User: A phenylalanine at the start of a helix marks the site on this target, a response regulator from Telluribacter.

The target sequence is: MSVTWLLIDDDTDDQYLFSSALHDVNPTLQCVTEISGMSALEKLYKEESFTPEVIFLDLNMRGLDGKQCLSELKKIDRLKEVPIIIYSTSNYPRDISETRELGAAGYIVKPTGFTEIVKTIYSLLEKPIRNTSYFFSDSSSSLCSPTQ

The starting minibinder is: SERFFRIVAIRVRKILRKATDEDRARYEAIAGEDAMAGVAWLAYKHYGPEEAEYYADRYRRIRQ

What are the answers based on?

Reply: Every structure and binding outcome here is computed, and none is measured. The starting design has no reliably predicted pose.

User: How does R3H, in the binder's first helix, alter recognition?

Reply: Predicted recognition worsens. Neither version settles into a pose, so contacts cannot explain why.

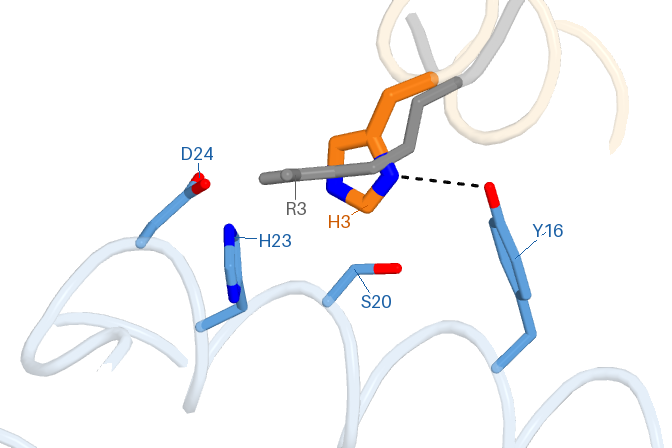
R3H near target Tyr16, Ser20, His23 and Asp24, with the old side chain gray, the new one orange and the target blue. These views use one predicted model apiece and draw its polar contacts as dashes; some don't hold up in repeat predictions, and the text doesn't count them.

User: How does E50D, in helix four, fare against the starting design?

Reply: About equally in the prediction. The acid is shorter, the pose remains uncertain, and Glu50 stays.

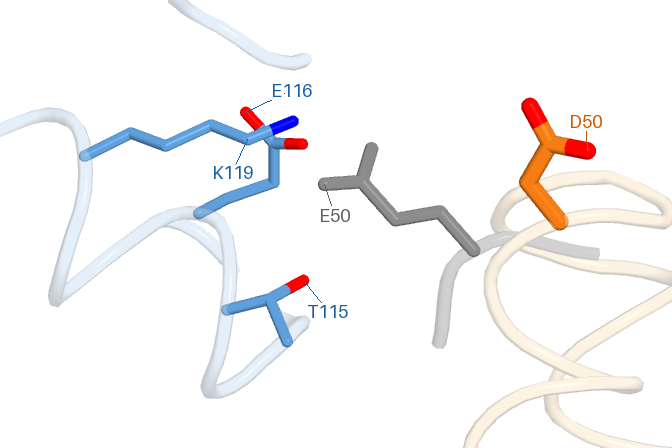
E50D near target Thr115, Glu116 and Lys119.

User: Would R3F with Y47R, in helices one and three, compromise the hold?

Reply: Yes, the predicted hold weakens. With no dependable pose, neither substitution can be singled out.

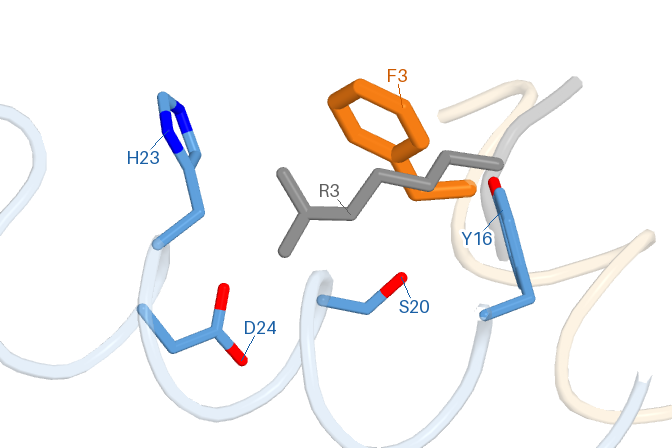
R3F near target Tyr16, Ser20, His23 and Asp24.

User: How do H46Y and Y47A, neighbours in helix three, alter recognition?

Reply: Predicted recognition improves greatly, and this becomes the running best. A credible pose appears, though neither new residue consistently touches the target. The pair may help indirectly, perhaps through how the binder's helices sit together.

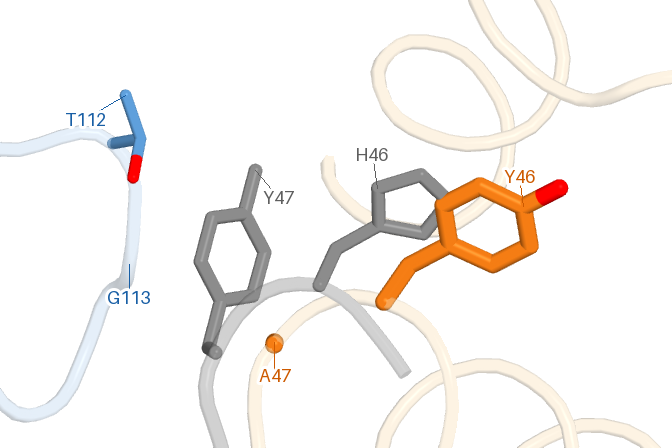
H46Y and Y47A near target Thr112 and Gly113.

User: Binder Tyr54, in helix four, rests against target Phe114 and Thr115. How does Y54P fare?

Reply: Far worse, as modelled. Proline keeps neither contact, and binder Ile7 leaves target Ser20. Losing the ring probably costs packing, and proline may also distort the helix.

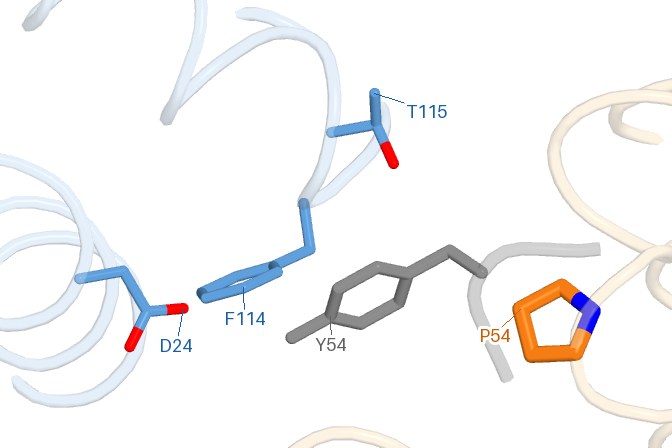
Y54P near target Asp24, Phe114 and Thr115.

User: Binder Arg3 lies against target Tyr16, Ser20 and His23, hydrogen-bonds to the Ser20 backbone and forms a salt bridge with Asp24. Would R3D compromise the hold?

Reply: Yes, severely, by prediction. Aspartate keeps only a hydrogen bond to Tyr16. It is short and negative, so it probably cannot replace a long, positive partner for Asp24.

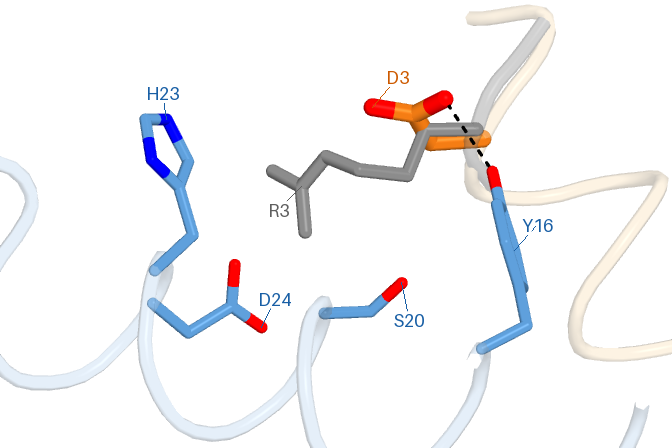
R3D near target Tyr16, Ser20, His23 and Asp24.

User: Binder Ile7, in helix one, nestles against target Tyr16, Ser20 and Phe114. How does I7K alter recognition?

Reply: Predicted recognition worsens sharply, and the pose becomes unreliable. Burying a charge between aromatic side chains is likely costly.

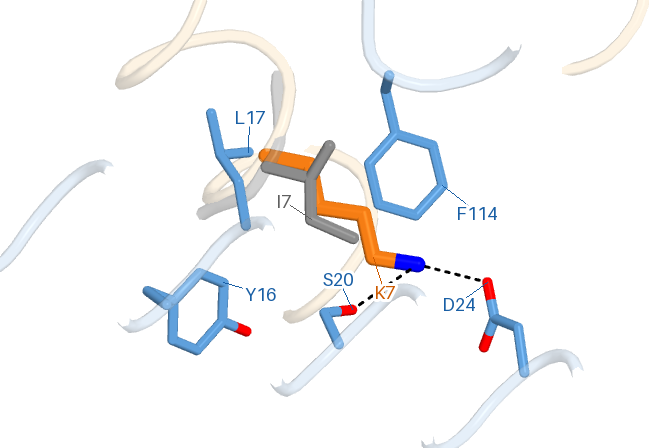
I7K near target Tyr16, Leu17, Ser20, Asp24 and Phe114.

User: How does I7M fare together with E50Q, where binder Glu50 forms a salt bridge with target Lys119?

Reply: Worse, in the models. Met7 retains Ser20 and Phe114 but loses Tyr16, while Gln50 only hydrogen-bonds to Lys119. Binder Lys14 gains contact with target Leu17, and binder Tyr54 a hydrogen bond to Asp24. Either the altered packing or the lost charge pair could outweigh those gains.

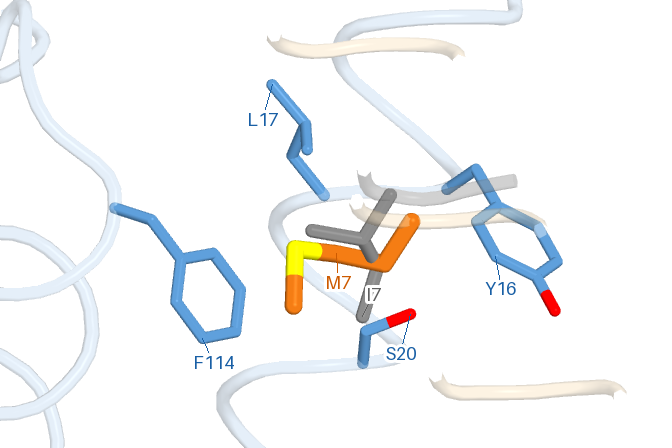
I7M near target Tyr16, Leu17, Ser20 and Phe114.

User: Would R3W, replacing the arginine that reaches target Ser20 and Asp24, compromise the hold?

Reply: Yes, the predicted loss is large. Tryptophan touches only Tyr16. All the replacements tried here lack arginine's long, positive side chain, and bulk seems no substitute.

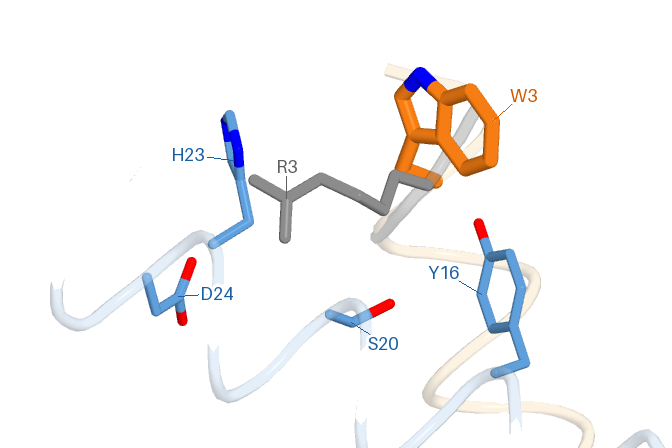
R3W near target Tyr16, Ser20, His23 and Asp24.

User: Binder Tyr44, in helix three, has no lasting target contact. How does Y44N alter recognition?

Reply: Predicted recognition improves, making this the running best. Asn44 also stays off the target, but binder Arg11, Ile15 and Ala47 now meet target Thr112, while Ile7 loses Tyr16. The smaller residue may let the binder settle closer to that loop.

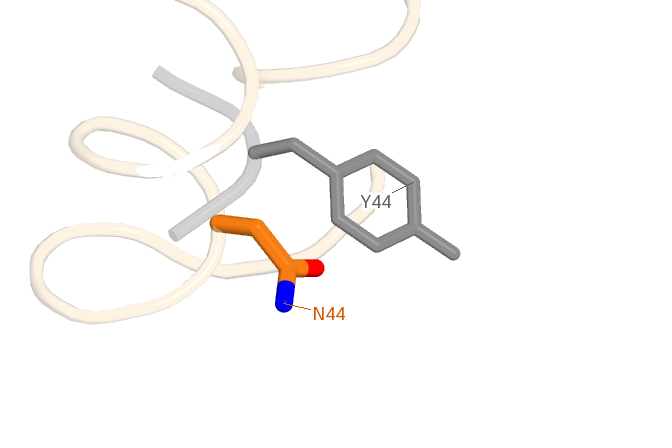
Y44N, with no target residue close enough to draw.

User: How does Y54M fare, replacing the ring that lies against target Phe114 and Thr115?

Reply: Far worse, by prediction. Methionine reaches both residues, although binder Ile7 loses Ser20. Taken with the proline round, this suggests that the position needs tyrosine's broad, rigid shape.

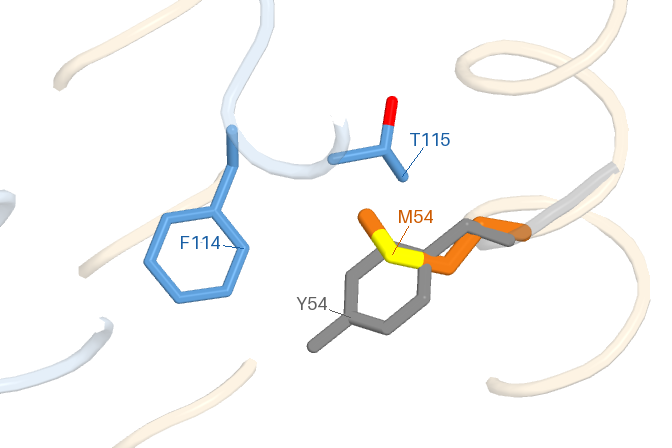
Y54M near target Phe114 and Thr115.

User: Binder Tyr46 just grazes target Thr112, and binder Tyr55 grazes Phe114. Would Y46T with Y55R compromise the hold?

Reply: Yes, the predicted hold weakens greatly, and no trustworthy pose remains. Such light contacts hardly explain it. One or both tyrosines may support the binder's own fold.

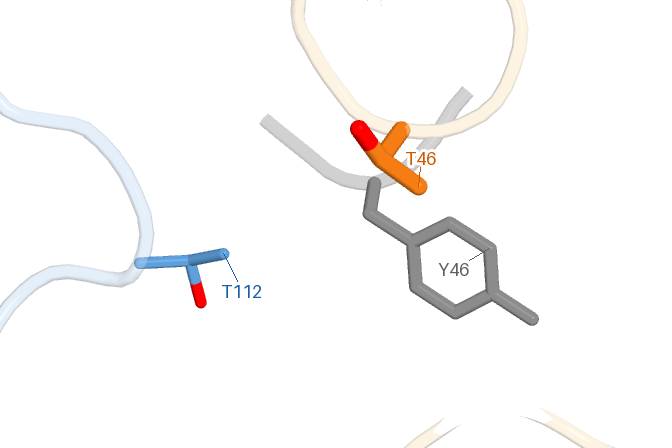
Y46T near target Thr112, with the variant laid onto the earlier design's pose.

User: Binder Arg11, in helix one, touches target Leu17 and Thr112 and hydrogen-bonds to the Thr112 backbone. How does R11I alter recognition?

Reply: Predicted recognition improves, and this is the new running best. Ile11 fits against Leu17, Gly113 and Phe114, while binder Ala47 eases away from Thr112. A compact hydrophobic side chain probably suits this greasy patch well enough to repay the lost hydrogen bond.

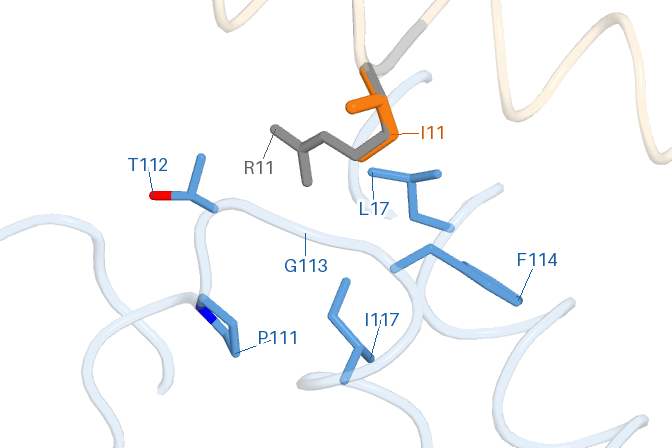
R11I near target Leu17, Pro111, Thr112, Gly113, Phe114 and Ile117.

User: Binder Gly32, in helix two, makes no regular target contact, and Ala47 brushes target Thr112 and Gly113. How does G32A with A47R fare?

Reply: Worse, as computed. Ala32 stays clear, while Arg47 contacts Thr112 and hydrogen-bonds to its backbone. Binder Arg3 gains His23, but Ile11 loses Gly113 and Phe114, and Ile15 loses Thr112. Arginine may crowd helix one off the loop, though G32A could contribute.

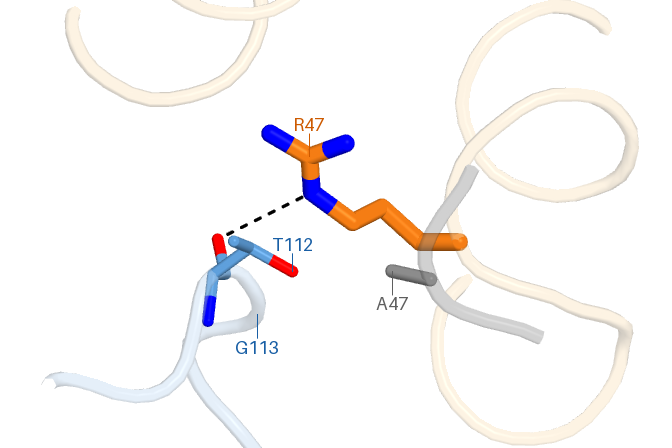
A47R near target Thr112 and Gly113.

User: Binder Arg6 leans on target Tyr16, and Ile7 now touches Tyr16, Leu17 and Phe114. Would R6Y with I7N compromise the hold?

Reply: Yes, the predicted hold is far weaker. Tyr6 keeps Tyr16, while Asn7 loses it, retains Leu17 and Phe114, and hydrogen-bonds to Ser20. Binder Arg3 adds a hydrogen bond to His23. A polar group in the hydrophobic patch is a plausible cause, but this round cannot separate the substitutions.

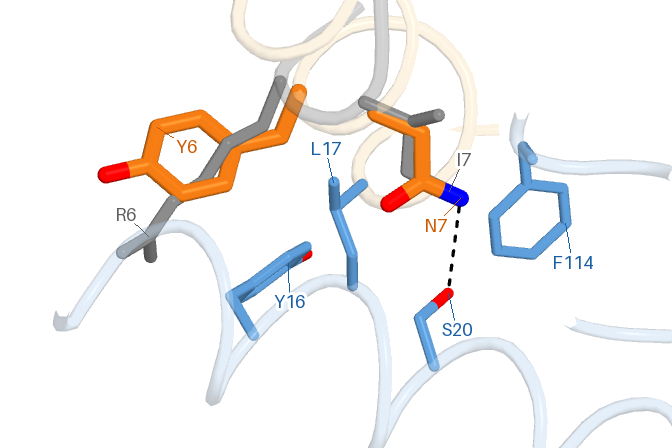
R6Y and I7N near target Tyr16, Leu17, Ser20 and Phe114.

User: Binder Arg13, in helix one, forms a salt bridge with target Asp13. How does R13K alter recognition?

Reply: Predicted recognition is essentially unchanged. Lysine keeps the bridge, so either positive side chain seems adequate. Arg13 stays.

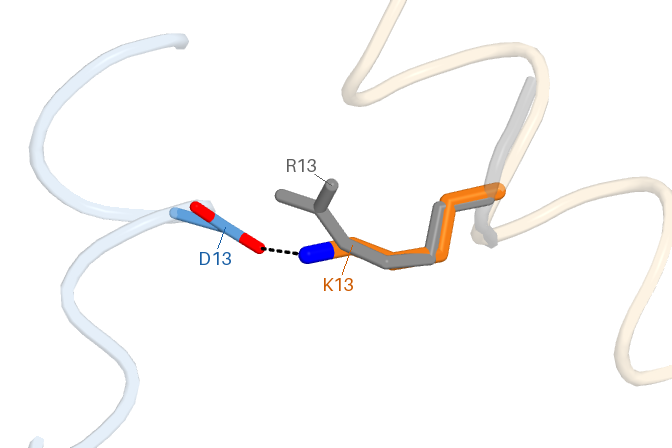
R13K near target Asp13.

User: Binder Lys18, further along that helix, has no persistent target contact. How does K18R fare?

Reply: About equally in the models. Arginine hydrogen-bonds to target Thr112, but a bond at the wet edge of an interface probably adds little. Lys18 stays.

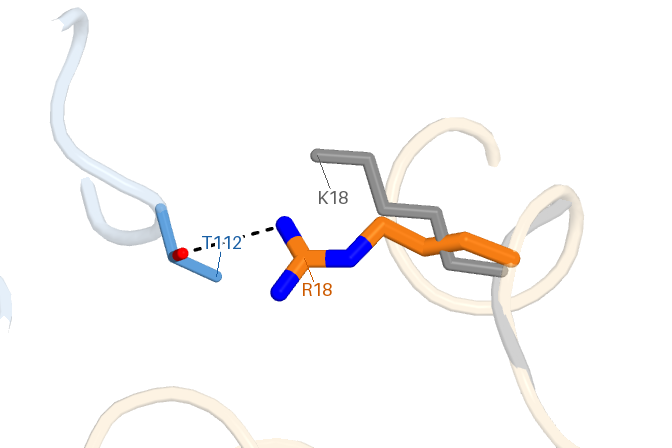
K18R near target Thr112.

User: Which design is best overall?

Reply: The one carrying Y44N, H46Y, Y47A and R11I. It has a confidently modelled interface and is predicted to bind far better than the start.

Its sequence is: SERFFRIVAIIVRKILRKATDEDRARYEAIAGEDAMAGVAWLANKYAGPEEAEYYADRYRRIRQ

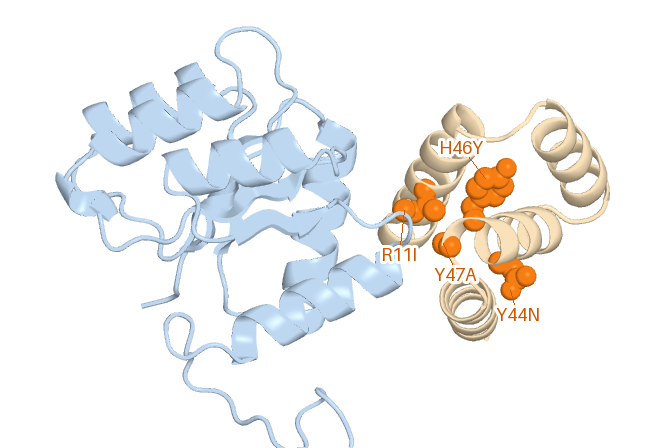
The final complex, with the target pale blue, the binder pale orange and side chains that differ from the start as orange spheres.

User: What does this target want from a binder?

Reply: The predictions favor a hydrophobic centre, with binder Ile7, Ile10 and Ile11 covering target Tyr16, Leu17 and Phe114, and Ile15 on Thr112. From helix four, Tyr54 lays its ring against Phe114 and Thr115, while Glu51 hydrogen-bonds to their backbone.

Around that centre, they favor complementary charges: binder Arg3 with target Asp24, arginine or lysine at binder position 13 with Asp13, Lys14 with Asp11 and Asp14, and Glu50 with Lys119. Positions 10, 14, 15 and 51 are never varied, so their roles rest on modelled contacts alone. In helix three, Asn44 and the Tyr46 and Ala47 pair appear to help indirectly.

The predictions argue against replacing Arg3 or Tyr54 and against charge at position 7. Less certainly, they disfavor a neutral polar residue at 7, bulk at 47, and losing Tyr46 and Tyr55 together.